# Side-chain preferences at the interface between a minibinder and a DJ-1 family protein

The starting design is a 68-residue minibinder that rests its second and third helices against its target, a DJ-1 family protein from Campylobacterales. All structures and binding outcomes described here come from computation, and none has been measured.

Target sequence: MKTVLVPLATGFEEIEFMGIADTLKRAGVNVIIAGLNGANVVVGANGIGVKAEVSLDDVNVDSLDAIALPGGWDGMDNLKKDSRILKIIQTLNEKQKLVSAVCASPLVLEEAKVLPDNYTCYPGCEDPITHGQRQDKPVVVSGNVITSAGPATAILFGLEIVKHLVGGEKYMEVKEGLLIPMITHH

Starting design: GLEREIERLGRRYPIAFEFFLKLYAKIFRERHGLDPYDAANAAQFIRELEAFLARQGERFERQRRADQ

Folding the sequences together gives this model.
Amino acid sequence: MKTVLVPLATGFEEIEFMGIADTLKRAGVNVIIAGLNGANVVVGANGIGVKAEVSLDDVNVDSLDAIALPGGWDGMDNLKKDSRILKIIQTLNEKQKLVSAVCASPLVLEEAKVLPDNYTCYPGCEDPITHGQRQDKPVVVSGNVITSAGPATAILFGLEIVKHLVGGEKYMEVKEGLLIPMITHH
Amino acid sequence: GLEREIERLGRRYPIAFEFFLKLYAKIFRERHGLDPYDAANAAQFIRELEAFLARQGERFERQRRADQ
């Protein structure tokens, strides 16, 4: 069973968090929902509260197969400022485990010095990045790093994580169960 | 003033305006070492913010054309 850390910071983007967490859980992934300030309700960018299951301080980094960062401007900024988050990202990257981020949160990967030359992000977030090139795609895979563009692409982002960690059969099963093919044929 | 110019830009470039305003204010501060909301810096901040918003607007327009 694969284990993925999804950290929650005040101001997180609610669609992105849920698109990640729900999609991964459907795939049988053990999703650790960790609050930066304890196992408390964390309020998102649009005022929706989510109960973090554990404190970030209680996460066993050695048990992780991946980290997946939700976006939201304030959520991203709070993740980027947190040295525990940056260290977890660096540790996972050094072990060639999956690091991933959506929307504004590729800037957190940039702060941790693990963002590759080929990535995506919400349009405009690439402005302070002085290397590589933002790809105008829903999801970009570059080695052990997966990035995605924003709220509407968050389920596709979660599905790419499923493909990477669990495999193509589970990816297709979850994709069909989420009715993604219906959206693409509208 | 600065506030009226920000309101004007928000009407002209409404797509994700608050997100882009926060983003570019931080970029401006880091790039120049200046407070974007200080009156002394308002003209420069507004010029650069408008150019930034225009670039994002062109990006959204390209996507709309590609979806047709």
């Amino acid at each position: 069973m694969k284990t993925v850390l999804v950290p929650l910071a005040t101001g997180f983007e609610e669609i992105e968090f849920m698109g990640i967490a729900d999609t991964l859980k459907r795939a049988g992934v053990n999703v650790i929902i960790a609050g930066l300030n304890g196992a408390n309700v964390v309020v998102g960018a649009n005022g929706i509260g989510v109960k973090a299951e554990v404190s970030l301080d209680d996460v066993n980094v050695d048990s992780l197969d991946a980290i997946a960062l939700p976006g939201g401007w304030d959520g991203m900024d709070n993740l980027k400022k947190d040295s525990r988050i940056l260290k977890i990202i660096q540790t996972l990257n050094e072990k060639q485990k999956l690091v991933s981020a959506v929307c504004a949160s590729p800037l957190v990967l940039e702060e941790a010095k693990v963002l590759p030359d080929n990535y995506t992000c919400y349009p405009g977030c690439e402005d302070p990045i002085t290397h590589g090139q933002r790809q105008d795609k829903p999801v970009v895979v570059s080695g052990n790093v997966i990035t995605s563009a924003g709220p509407a692409t968050a389920i596709l982002f979660g599905l790419e994580i499923v493909k990477h960690l669990v495999g193509g059969e589970k990816y297709m099963e979850v994709k069909e169960g989420l009715l993604i093919p219906m959206i693409t044929h509208h | 003033g600065l506030e009226r110019e920000i309101e004007r830009l928000g009407r002209r470039y409404p797509i994700a305006f608050e997100f882009f305003l926060k983003l570019y204010a931080k970029i401006f501060r880091e790039r120049h070492g200046l407070d974007p909301y200080d009156a002394a810096n308002a003209a420069q901040f507004i010029r650069e913010l408008e150019a930034f918003l225009a670039r994002q607007g062109e990006r959204f327009e390209r996507q709309r054309r590609a979806d047709q």

On helix 2 of the binder, F19 and L23 lie between the target's W73 and its segment from Y122 to C125, while the binder's A16 and F20 lean on Y122. Two binder lysines, K22 and K26, run alongside W73 and pair with the target's D74 and D77, respectively. Farther along, the binder's I27, R31, F52 and R55 surround target D127. From helix 3, Q56 hydrogen bonds to the target backbone at G124, and R59 reaches target E126.

Each round makes one change to the parent, the best design up to that point. Changes always refer to binder positions.

## The G124–P128 segment and the surface beside W73

Round 1 introduces R59E, which is predicted to impair binding. In the parent, the arginine forms a salt bridge with target E126, although it also lies near the positive R134. The variant cannot be placed on the target with confidence, so its contacts are unknown. Repulsion between the new glutamate and E126 is a plausible cause.

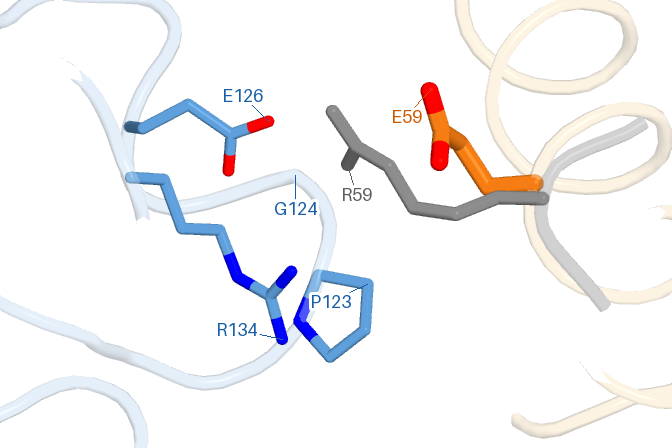
R59E is shown with the old side chain in gray, the new one in orange, and target residues P123, G124, E126 and R134 in blue. The close-ups each come from a single predicted structure, whose polar contacts are dashed; the text goes by what most predictions agree on, which may be fewer bonds.

In round 2, R31N is predicted to destabilize the complex. The change removes an arginine that pairs with target D127, and again no reliable binding geometry emerges. Asparagine is shorter and uncharged, so it probably cannot replace either the reach or the attraction of the original side chain.

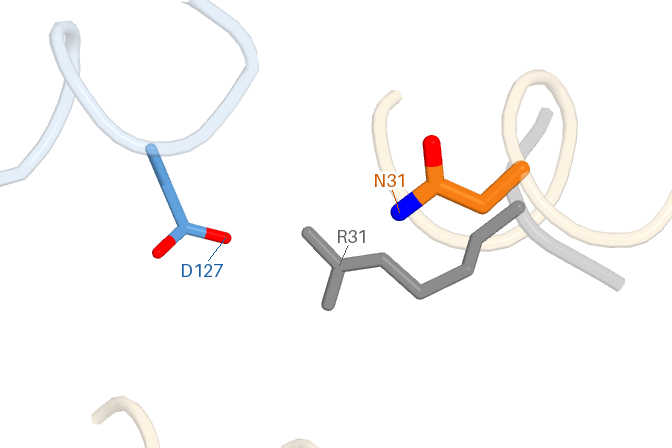
R31N is shown beside target D127.

F19Y, the change in round 3, is predicted to be neutral, and the parent is retained. Phenylalanine contacts the target's W73, A104, Y122 and C125. Tyrosine keeps the two aromatic partners and gives up the others, while a backbone hydrogen bond links it to W73. Elsewhere, binder R31 gains a hydrogen bond to the backbone of target D127. These gains and losses may roughly cancel.

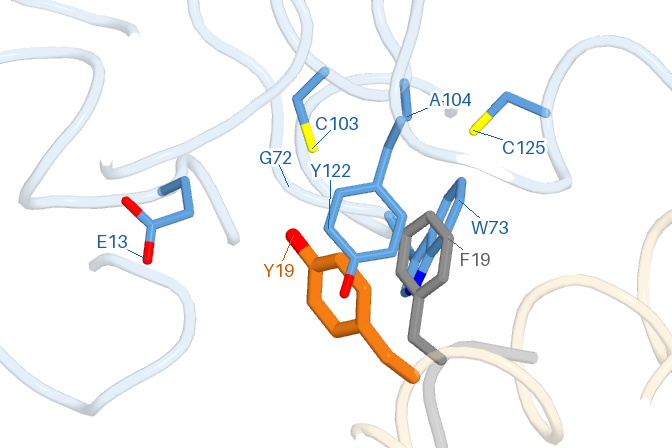
F19Y is shown among target residues including W73, A104, Y122 and C125.

Round 4 tests Q56R, and binding is predicted to diminish sharply. The parent's glutamine hydrogen bonds to the backbone of target G124, an interaction that depends on distance and direction. A longer arginine may not fit the same space, but the variant's placement is too uncertain to show this.

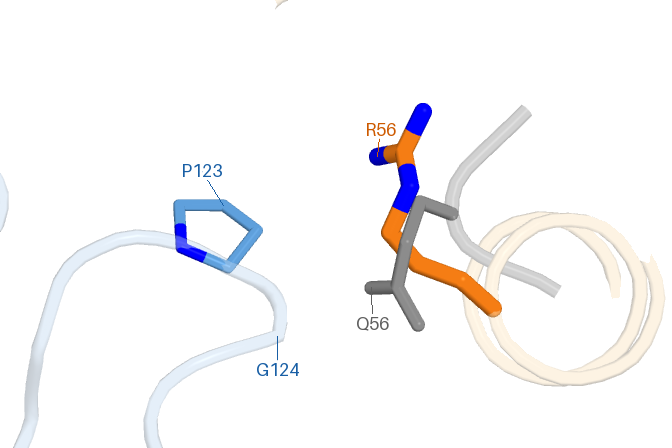
Q56R is shown next to target P123 and G124.

The I27E change of round 5 is predicted to be deleterious. Isoleucine rests against the target's D127 and P128, whereas the glutamate variant yields no dependable arrangement. The likely cost is the exchange of a nonpolar contact for a negative charge directly beside an aspartate.

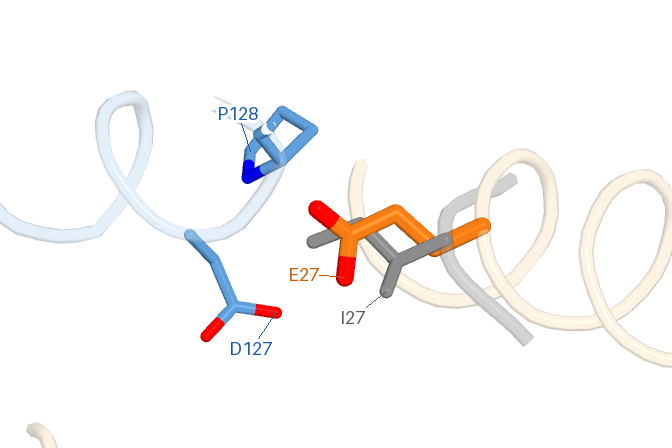
I27E is shown with target D127 and P128.

In round 6, F19W is predicted to leave binding essentially unchanged, so the starting design remains the parent. Like tyrosine, tryptophan holds on to target W73 and Y122 but loses A104 and C125, and binder A16 also parts from Y122. The similar outcomes of all three rings suggest that their shared aromatic contacts matter more than the exact ring shape.

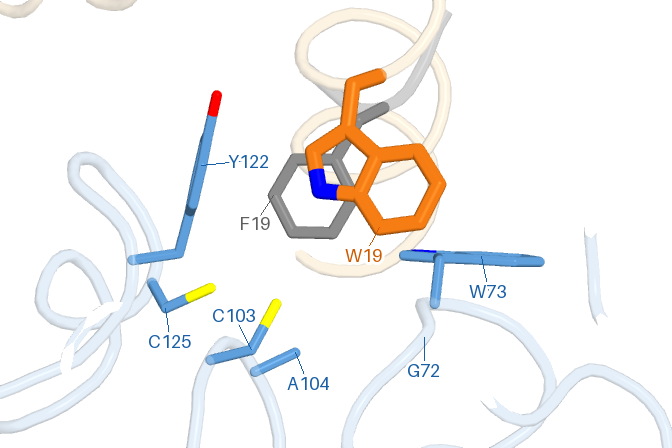
F19W is shown amid target residues including W73, A104, Y122 and C125.

## Around Y122, P123 and D136

Round 7 makes the change Q63Y, which is predicted to improve binding greatly. The glutamine on helix 3 only grazes target D136. Tyrosine lies against both P123 and D136 and forms a hydrogen bond to the aspartate. Aromatic rings pack well on proline, and a phenolic hydroxyl is a good donor to a carboxylate, so one side chain appears to satisfy both neighbors. This variant becomes the parent.

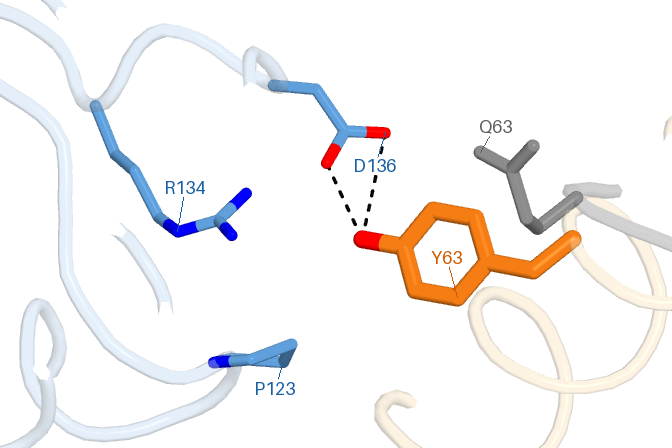
Q63Y is shown with target P123, R134 and D136.

With Y63W in round 8, binding is predicted to diminish, and tyrosine stays. Tryptophan also touches target P123 and D136 and hydrogen bonds to D136, and binder E30 even gains a salt bridge to target K80. The contacts therefore do not explain the outcome, although the larger ring may fit less comfortably.

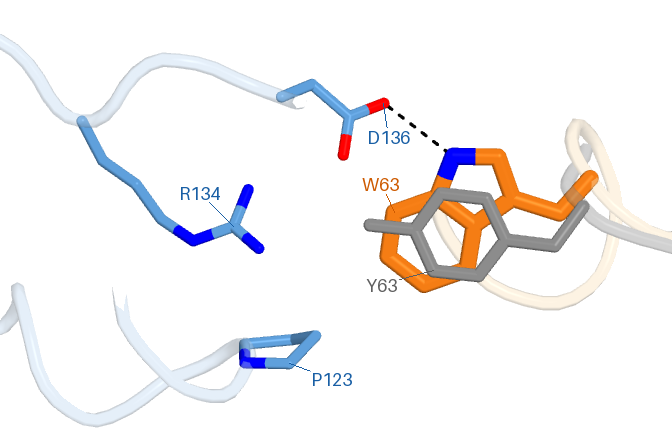
Y63W is shown near target P123, R134 and D136.

Round 9 brings F20L, which is predicted to have little effect and is not kept. Phenylalanine sits against target Y122, whereas leucine only brushes Y122 and P123. Meanwhile, binder Q56 settles onto target G124, and binder F60 onto P123. The ring at position 20 seems dispensable, perhaps because helix 3 compensates.

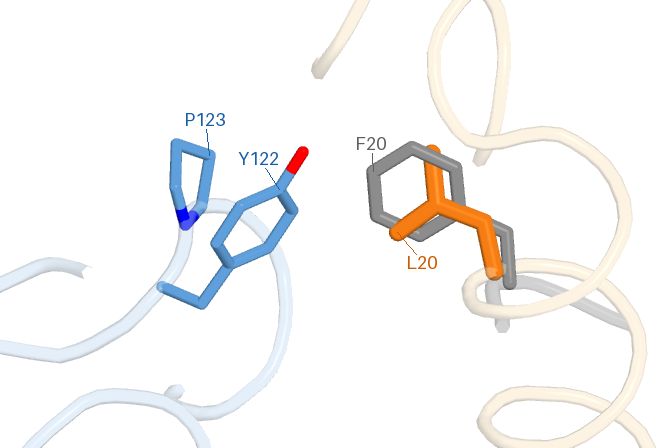
F20L is shown beside target Y122 and P123.

Round 10 applies Q56R to the parent that now carries Y63, and the change is predicted to destabilize the complex severely. This time the arginine can be located: it touches target G124 and forms salt bridges with E126 and D127, but the hydrogen bond to the G124 backbone is gone. Together with round 4, this suggests that glutamine's fit against the backbone is worth more than added charge pairs, whose attraction is partly offset by the cost of shedding water.

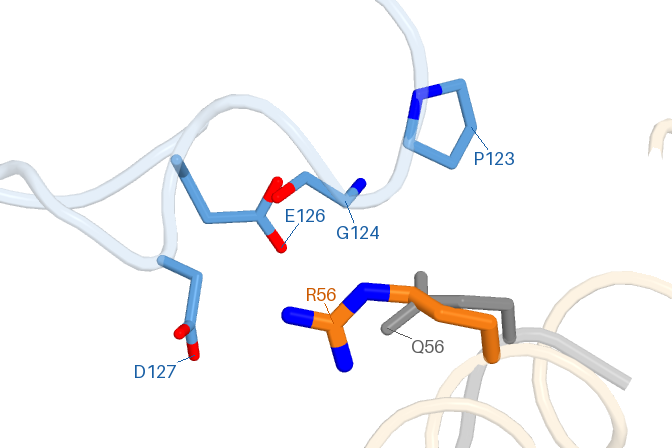
Q56R is shown with target P123, G124, E126 and D127.

R59I, in round 11, is predicted to be neutral and leaves the parent in place. Isoleucine gives up the salt bridge to target E126, escapes the like charge of R134, and takes over the contact with P123 from binder Y63. Position 59 thus does not seem to need a positive charge, which implies that the penalty in round 1 arises mainly from adding a negative one.

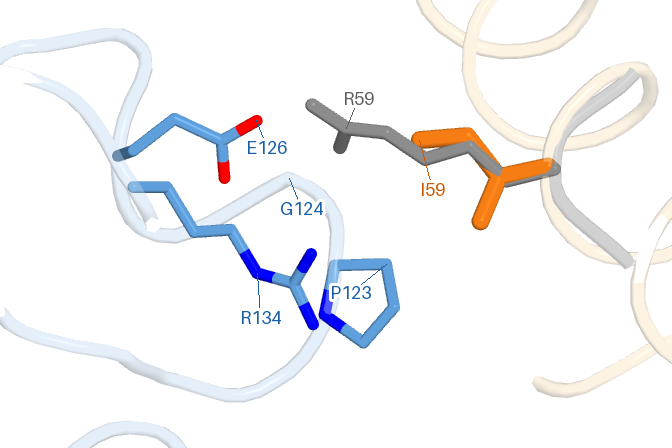
R59I is shown among target P123, G124, E126 and R134.

## Helix 2 from W73 to P128

In round 12, K26S is predicted to boost binding. The lysine lies along target W73 and pairs with D77, but it also sits close to the target's K80. Serine keeps a contact with W73 and drops both charge interactions. Further packing appears between binder F19 and target C103, binder K22 and target D74, and binder R59 and target P123. Relief of repulsion, closer seating, or both may outweigh the lost salt bridge. The new parent carries K26S+Q63Y.

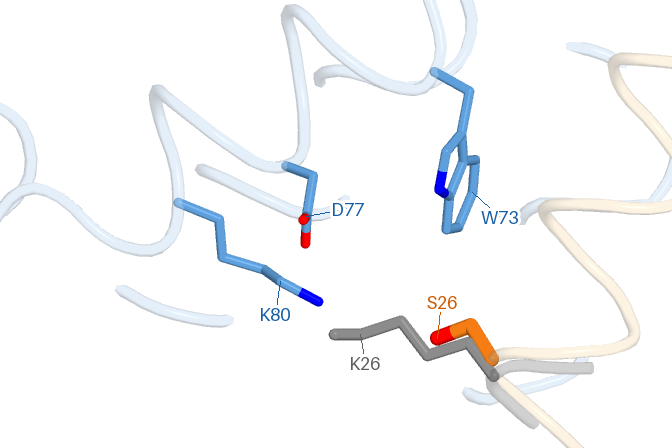
K26S is shown with target W73, D77 and K80.

Round 13 substitutes I27L, which is predicted neither to improve nor to impair binding. Leucine meets target D127 and P128 just as isoleucine does, and the parent is retained. Set beside I27E, the result suggests that this position prefers a nonpolar side chain but is indifferent to where it branches.

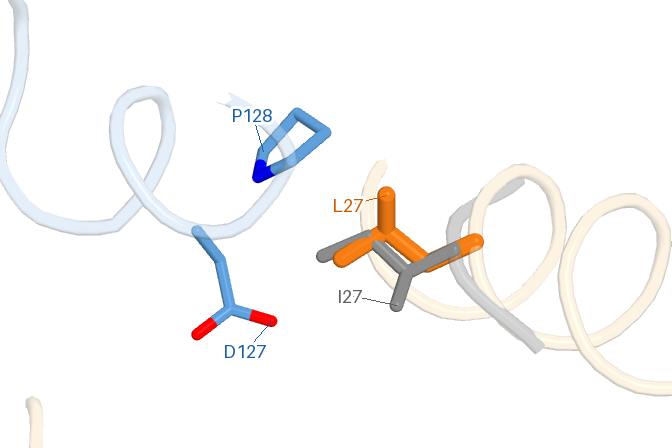
I27L is shown next to target D127 and P128.

The change in round 14, L23Y, is predicted to be strongly deleterious. Tyrosine preserves leucine's contacts with target W73, G124 and C125 and adds a hydrogen bond to the G124 backbone. However, target D127 loses its packing with binder I27 and F52 and its salt bridge with binder R31. The larger ring probably acts as a wedge, gaining a local bond while opening the neighboring interface.

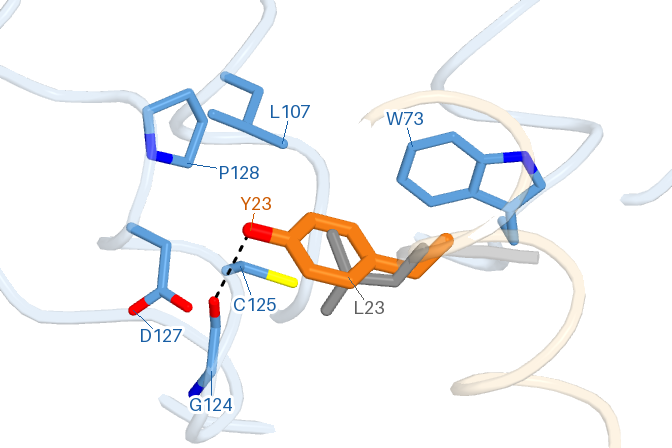
L23Y is shown among target W73, L107, G124, C125, D127 and P128.

In round 15, L23I is predicted to leave the complex about as stable as before, and it is not adopted. Isoleucine retains only W73 of leucine's target partners. The binder's A16 and F19 also lose some packing, while its R62 gains a salt bridge to target D136, which may compensate. Position 23 appears to tolerate a reshaped aliphatic side chain far more readily than a bulky ring.

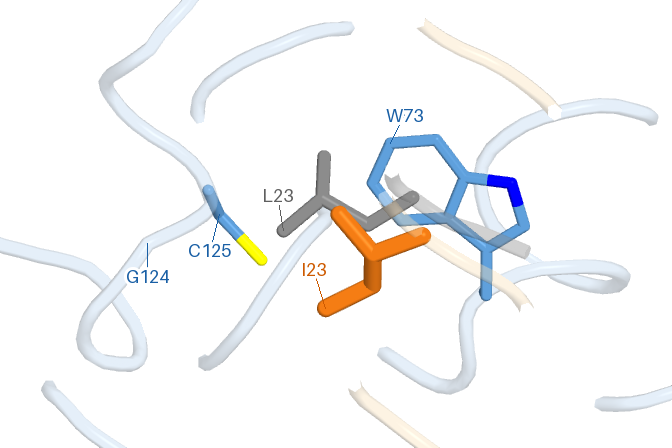
L23I is shown with target W73, G124 and C125.

## Helix 3 opposite D136

Round 16 restores the original residue with Y63Q, a change predicted to impair binding. Tyrosine's packing against target P123 and D136 and its hydrogen bond give way to a glancing contact with D136, and binder F60 leaves target Y122. The tyrosine's advantage evidently persists alongside S26, so it is kept.

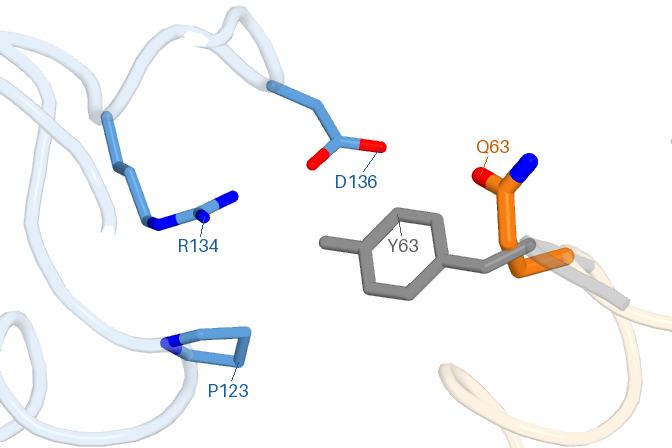
Y63Q is shown beside target P123, R134 and D136.

Y63N, in round 17, is predicted to destabilize the complex, and the parent stands. Like glutamine, asparagine scarcely reaches target D136 and reproduces neither the hydrogen bond nor the contact with P123. A small amide seems to lack the length and flat surface that suit this site.

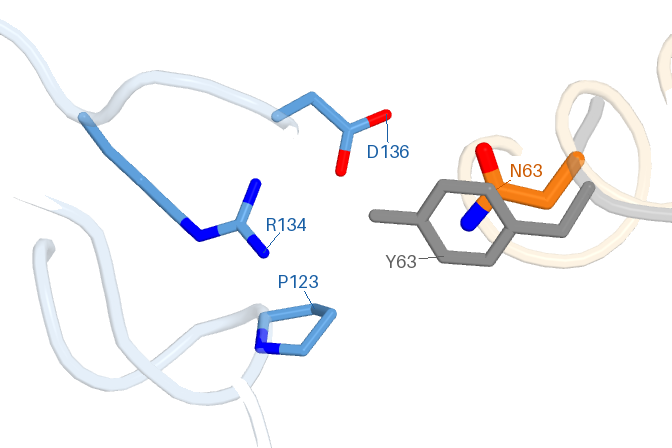
Y63N is shown near target P123, R134 and D136.

## The interface as a whole

The best design overall is K26S+Q63Y. Relative to the start, the pair is predicted to improve binding greatly, and its interface is modelled with confidence.

Final design: GLEREIERLGRRYPIAFEFFLKLYASIFRERHGLDPYDAANAAQFIRELEAFLARQGERFERYRRADQ

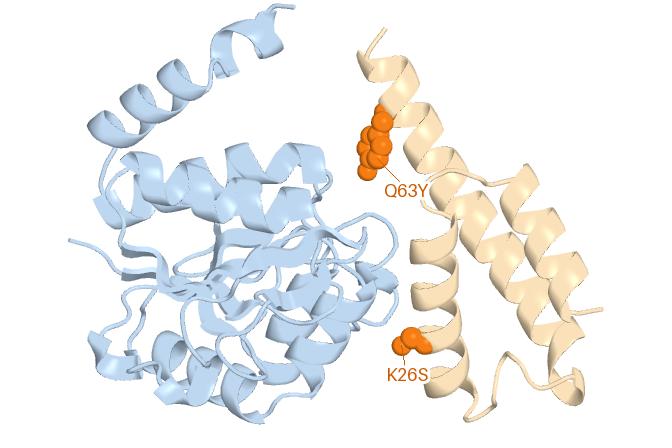
The final complex is shown with the target in pale blue, the binder in pale orange, and the changed side chains S26 and Y63 as orange spheres.

The predictions favor a binder with a nonpolar center covering the target's W73 and its segment from Y122 to P128. Binder position 19 accepts phenylalanine, tyrosine or tryptophan, positions 23 and 27 accept leucine or isoleucine, and position 20 can be phenylalanine or leucine. Around this center, the preferred residues are more specific: glutamine at 56 for the backbone of target G124, arginine at 31 for target D127, and tyrosine at 63 for target P123 and D136. At position 26, near target K80, serine is favored over lysine, while position 59 takes either arginine or isoleucine.

The same predictions argue against glutamate at binder positions 27 and 59, which face the target's acidic D127 and E126. They also disfavor asparagine at 31, tryptophan or an amide at 63, and above all tyrosine at 23 or arginine at 56. On this surface, an added hydrogen bond or salt bridge is not expected to help if it displaces the close contacts already in place.